Refining a minibinder against a midge MD-2-related protein

The target is an MD-2-related lipid-recognition domain-containing protein from Chironomini, and its sequence here may represent just one domain. The site combines strand surface with neighboring loops and is rich in isoleucine and proline.

Target sequence: MNCLKFQLVLQTFLFISCVYGSLTIDKVDVKVIQPDKGTCAVKINKGPPKSVDYDVHAFVDADDVMLRFGAFSEIEGKFNEIIESEEVSICNLANSENPLVAFVYKEMSKVGNLTAACPIKKGYYYMHGFTLYESDVPIPLPSGNFKLEVNGSFVDGDKLSPLFTSDIYFSEAKE

Starting binder, a 77-residue helical miniprotein: MDIYKEKLTPEEIEEILEELKEEFKKKFPNKESYAKILTDYFEKLKESFEKLGFDSKAYARLAYIAYLVLKQEAKNA

Predicted structure:
């Protein structure tokens, strides 16, 4: 293969790897641990790209909701944690220096009114069209199956209690 | 190698990555382009973790996933 042919093949391979890498949302599970505090309905929209709608009804005011983010990868049939955050107030997500939190917040802030202002008033909140863009992922992902998990805790004075878990399962395909 | 160890030193991580690269070259000696892709990915991963400060557990696990993916691709080629 002459130099020009080799250069074109190499550039085409690199271009395809960069341009056609994509994330797709496979499944979303939400568990409301304290249903007397509110409800959360979730729906996956058909793409492209696939996205998630969250519709939240808060039945009571909250002083805060503390969030812990985790990213998991599937290795040999089991999801193993790869990155996690410390607990972060939902009202302070914009100021987090944690790259996982910043990644999630960037998309959250585009698509709804899940407020960052405390105290959190009872009422209706939503995210419509939440999705994950590969270009926004803070690390290079290999092909595979992944899970983004958010654990929320209800703040009542000095007490925290588990409020909900949201799991988004997504896959990266570069072939 | 122990990619599931709770804490890995930078030296242990480098040993794991070298073992993965050597195992790949041994198993697929005629797939040099795939071995280069694995090496280049490991360099990108290192840059990301140094810049962002992620823990060593995530580094080793993502490196292993990339190794498994490329091993399957090289086998099928």

Every structure here is a prediction, and every statement about binding is inferred from those structures without measurement. Each step mutates the running best and is compared with it.

1. R61H changes a binder helix 3 arginine that lies against target Ile75, Asn80 and Ile82 and hydrogen-bonds to the backbone of target Glu81. Predicted affinity increases, and the mutation is kept. Histidine gives up the hydrogen bond but retains the other contacts, perhaps because a compact ring settles there more easily than a long, flexible chain.

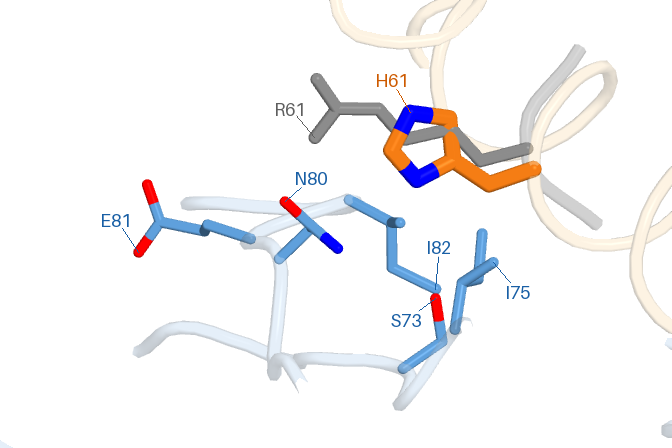
R61H near target Ile75, Asn80, Glu81 and Ile82, with the old side chain gray, the new one orange and target residues blue. Here and below, any dashes link polar atoms that lie close in one sampled model; the discussion ignores those that don't recur across predictions.

2. V69I lengthens a helix 3 valine that touches target Ser143. Computed binding goes down sharply, so Val69 stays in the binder. No reliable bound arrangement emerges, and the extra carbon may crowd the target loop.

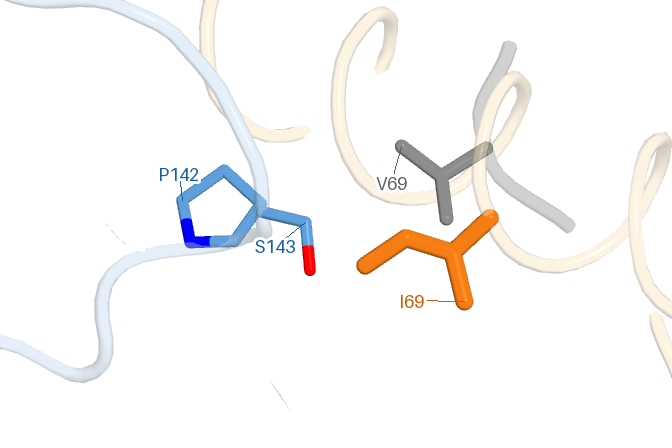
V69I, overlaid on the earlier design's pose, near target Pro142 and Ser143.

3. A58F puts an aromatic ring in place of a helix 3 alanine that meets target Ile82 and Ile83. This is predicted to be severely damaging and is dropped. The binder cannot be placed with confidence, suggesting that the helix sits too close to these isoleucines to admit a ring.

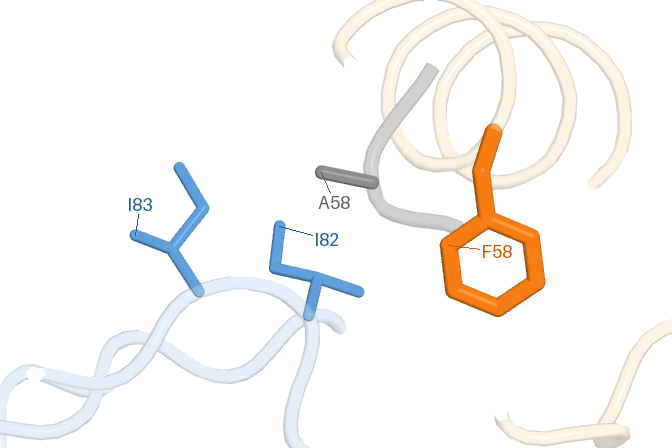
A58F, overlaid on the earlier design's pose, beside target Ile82 and Ile83.

4. L45F replaces a helix 2 leucine resting on target Pro140. Predicted affinity decreases greatly, and the leucine stays. With no dependable complex to inspect, one can only suspect that the broad, rigid ring fits poorly.

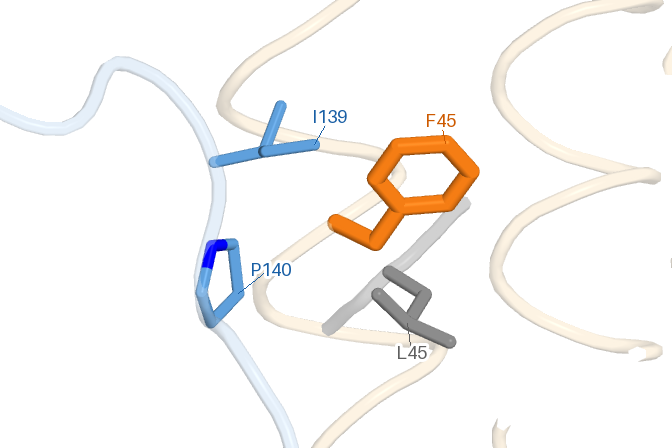
L45F beside target Ile139 and Pro140.

5. D55P alters an aspartate in the loop between helices 2 and 3 that has no consistent target contact. The mutation is computed to be favorable and joins the running best. Proline reaches target Ile83, adding nonpolar contact and possibly stiffening the loop.

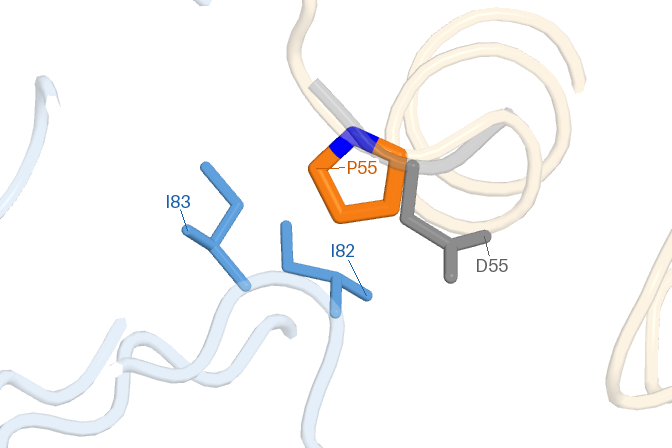
D55P near target Ile82 and Ile83.

6. F54L+H61R changes the loop phenylalanine touching target Ile83, Pro99, Pro138 and Ile139, and the histidine touching target Ile75, Asn80 and Ile82. Computed binding goes down, and neither is kept. Leucine misses target Pro138 and Ile139, while arginine regains its hydrogen bond but loses target Ile75 and Asn80. Binder Lys57 gains a salt bridge to target Glu81, which apparently cannot offset the thinner nonpolar packing.

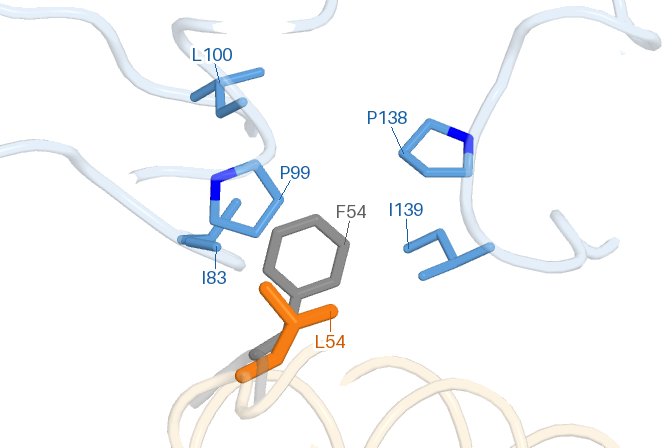
F54L among target Ile83, Pro99, Pro138 and Ile139.

7. V69S+Q72K changes the valine against target Ser143 and a helix 3 glutamine without steady target contact. The pair is predicted to be advantageous and is carried forward. Serine only grazes target Ser143, and lysine finds no lasting partner. Relief of crowding would agree with step 2, but the two effects cannot be separated.

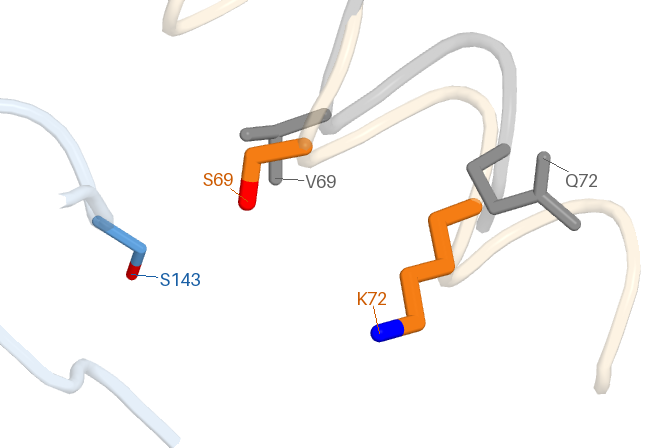
V69S+Q72K near target Ser143.

8. Y4I replaces a tyrosine near the binder's N terminus that brushes target Ile75 and Asn80. Predicted affinity decreases, so the tyrosine remains. Isoleucine makes no sustained target contact, suggesting that the longer aromatic side chain usefully covers this edge.

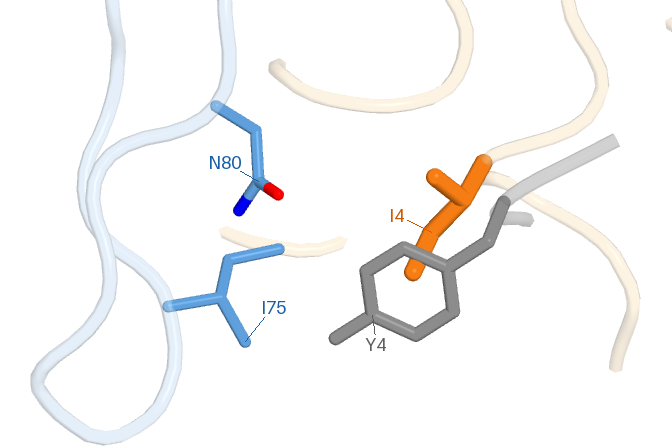
Y4I near target Ile75 and Asn80.

9. Y41F+A66Q+E73D changes three binder residues. Tyr41 touches target Pro140 and Pro142 and hydrogen-bonds to the Pro140 backbone, Ala66 grazes target Pro142, and Glu73 has no steady partner. The set is predicted to be tolerated, without gain, and is not adopted. Phenylalanine loses the hydrogen bond but adds target Leu141, glutamine leans on target Pro142, and aspartate stays unengaged. Gains and losses may cancel.

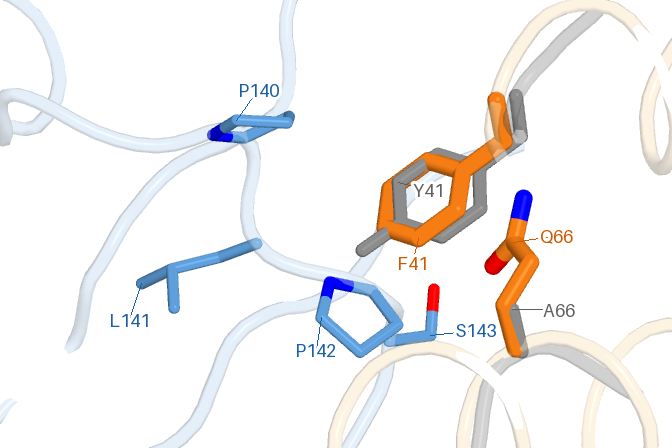
Y41F+A66Q along target Pro140, Leu141, Pro142 and Ser143.

10. L8W+I37E+I65V alters binder Leu8 and Ile37, neither in steady target contact, and Ile65, which meets target Ile75 and Pro142. Computed binding goes up, and all three are kept. Valine preserves both contacts, while tryptophan gains none. Binder Glu37 and Glu73 now form salt bridges with target Lys174. Charge pairing plausibly helps, although no mutation is tested alone.

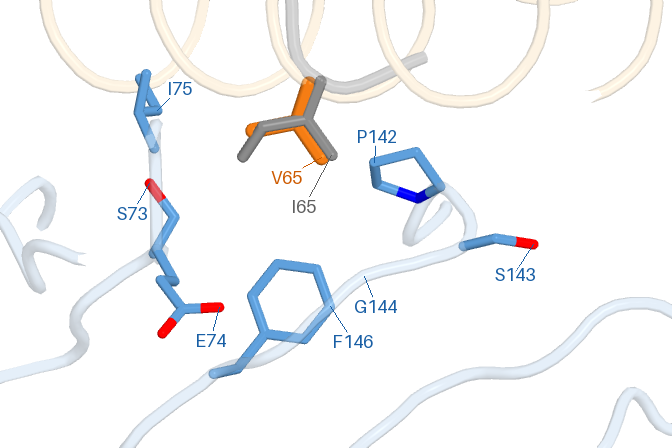
I65V near target Ile75, Pro142 and Phe146.

11. A58F is applied to this newer running best, where the alanine still meets target Ile82 and Ile83. It is computed to be strongly unfavorable and is discarded. This time the ring is modelled touching both isoleucines and target Ile139, and binder Tyr64 gains a hydrogen bond to target Glu76. Those contacts do not explain the loss, but crowding would fit both attempts.

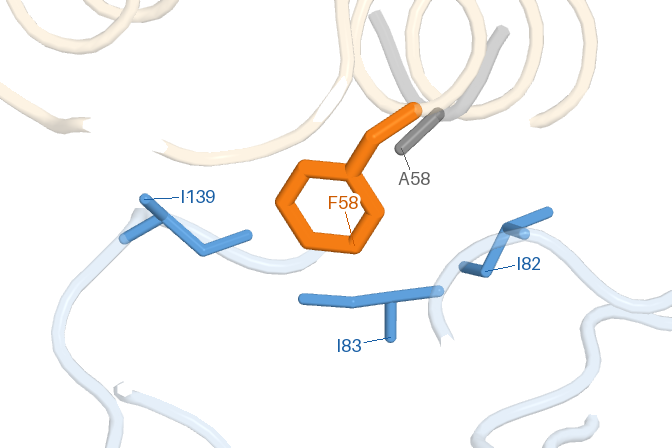
A58F among target Ile82, Ile83 and Ile139.

12. L45R+S48P+K57Q replaces the leucine on target Pro140, a helix 2 serine against target Ile139, and a lysine hydrogen-bonded to the backbone of target Glu81. Predicted affinity decreases steeply, leaving the running best unchanged. No trustworthy pose results. A charge on a nonpolar patch and a proline within a helix are both plausible causes.

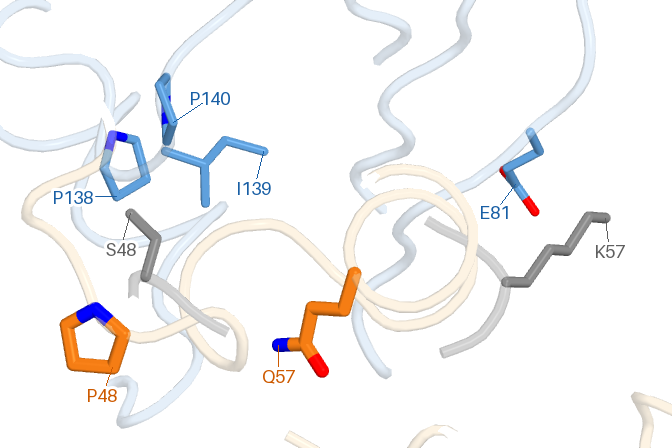
S48P+K57Q, overlaid on the earlier design's pose, near target Glu81, Pro138, Ile139 and Pro140.

13. F49N+Y59I changes a helix 2 phenylalanine touching target Ile139 and a helix 3 tyrosine lacking steady target contact. Together they are computed to be favorable and are retained. Asparagine leaves the interface, and isoleucine skims target Ile139. Binder Leu45 now reaches that residue too, while binder Ser48 shifts to target Pro140 and hydrogen-bonds to the backbone of target Pro138. Removing two bulky rings may let helix 2 settle better against the loop.

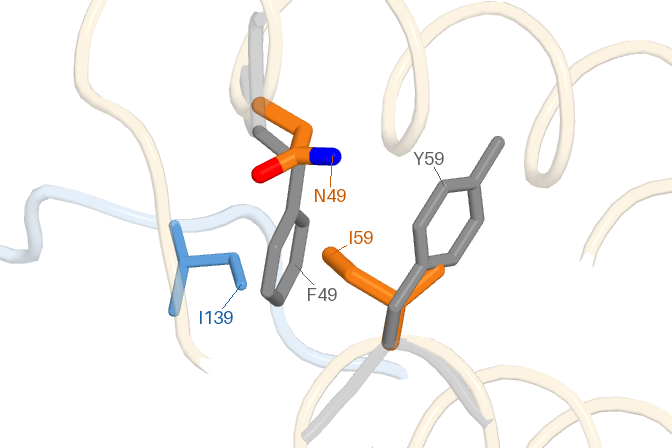
F49N+Y59I near target Ile139.

14. Y41F+H61Y changes the tyrosine that touches target Pro140 and Pro142 and bonds to the Pro140 backbone, plus the histidine on target Ile75, Asn80 and Ile82. Computed binding goes down, and both are set aside. Phenylalanine again trades the hydrogen bond for target Leu141, while the new tyrosine keeps histidine's partners. Since Y41F was part of a neutral set in step 9, the larger ring at binder position 61 is suspect, though not isolated.

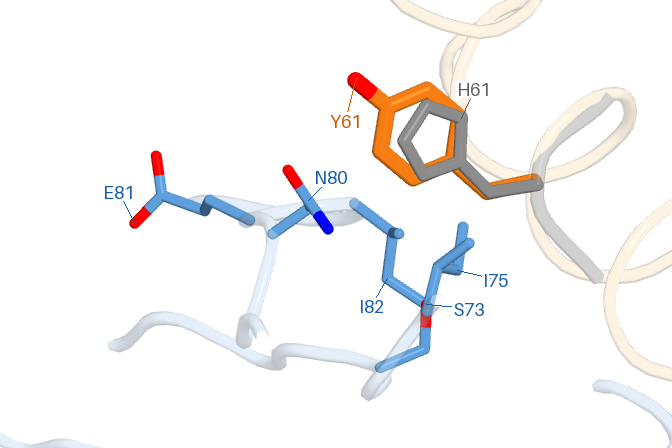
H61Y beside target Ile75, Asn80, Glu81 and Ile82.

15. V65L+S69Q enlarges the valine against target Ile75 and Pro142 and the serine against target Ser143. The pair is predicted to be damaging and is not kept. Leucine adds target Phe146, and glutamine still touches target Ser143. Contacts alone do not account for this, but extra bulk may hold helix 3 away from the target.

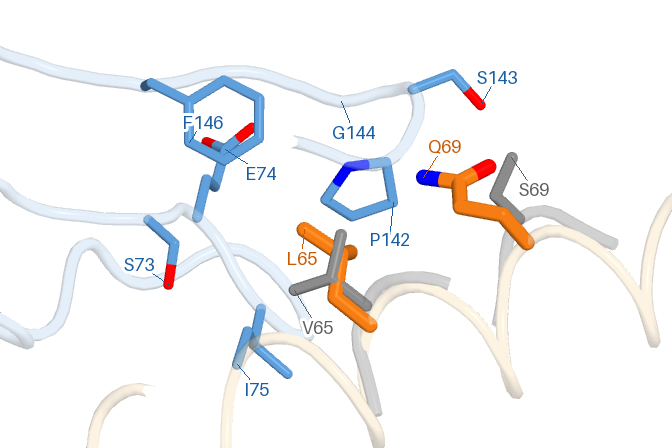
V65L+S69Q near target Ile75, Pro142, Ser143 and Phe146.

16. L52I moves the branch point of a helix 2 leucine touching target Pro138. Predicted affinity is essentially unchanged, and the leucine stays. Isoleucine contacts target Pro99 as well as Pro138, so this spot seems to accept either shape.

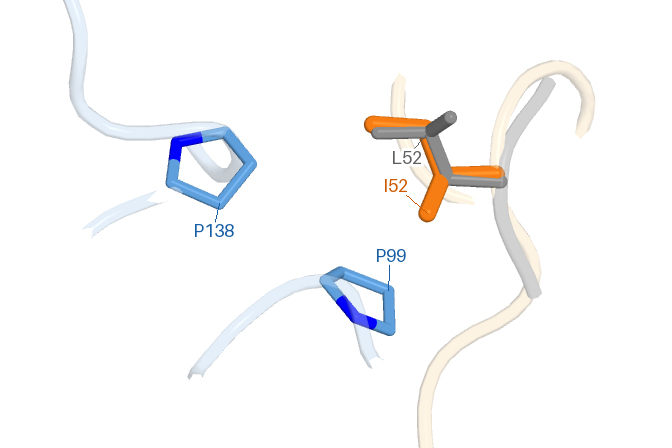
L52I near target Pro99 and Pro138.

The overall best is the design from step 13, carrying L8W+I37E+F49N+D55P+Y59I+R61H+I65V+V69S+Q72K. Its interface is confidently modelled, and its predicted binding is far better than the starting design's.

Final sequence: MDIYKEKWTPEEIEEILEELKEEFKKKFPNKESYAKELTDYFEKLKESNEKLGFPSKAIAHLAYVAYLSLKKEAKNA

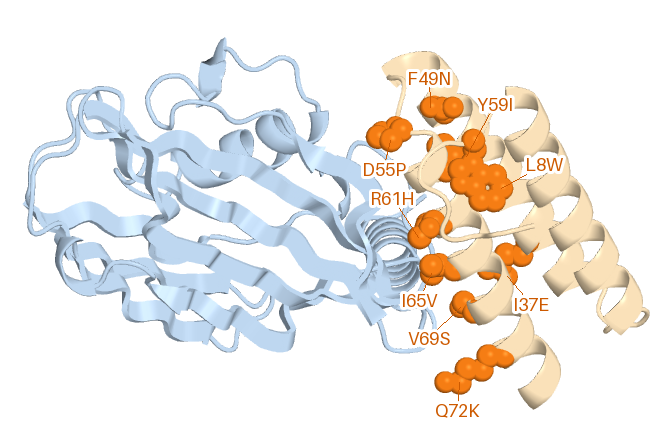
The final complex, with the target pale blue, the binder pale orange and side chains that differ from the start as orange spheres.

The predictions favor close nonpolar coverage of two target surfaces. Along the target loop from Pro138 to Pro142, they favor an aromatic ring at binder position 41, leucine at 45, leucine or isoleucine at 52, and probably phenylalanine at 54. Binder Leu62 and Val65 link that loop to the strand surface. There, target Ile75, Asn80, Ile82 and Ile83 are best served by binder Pro55, a small Ala58 and a compact His61, with Tyr4 at the edge.

Polar contacts supplement this core in the models. Binder Tyr41, Ser48 and Lys57 bond to the target backbone, although the Tyr41 bond may be dispensable, and binder Glu37 pairs with target Lys174.

The predictions mainly argue against misplaced bulk. They disfavor phenylalanine at binder positions 45 and 58 and isoleucine at 69, where a small residue appears to suit target Ser143. Less certainly, they also disfavor leucine at 65, tyrosine at 61, a charge at 45 and proline at 48.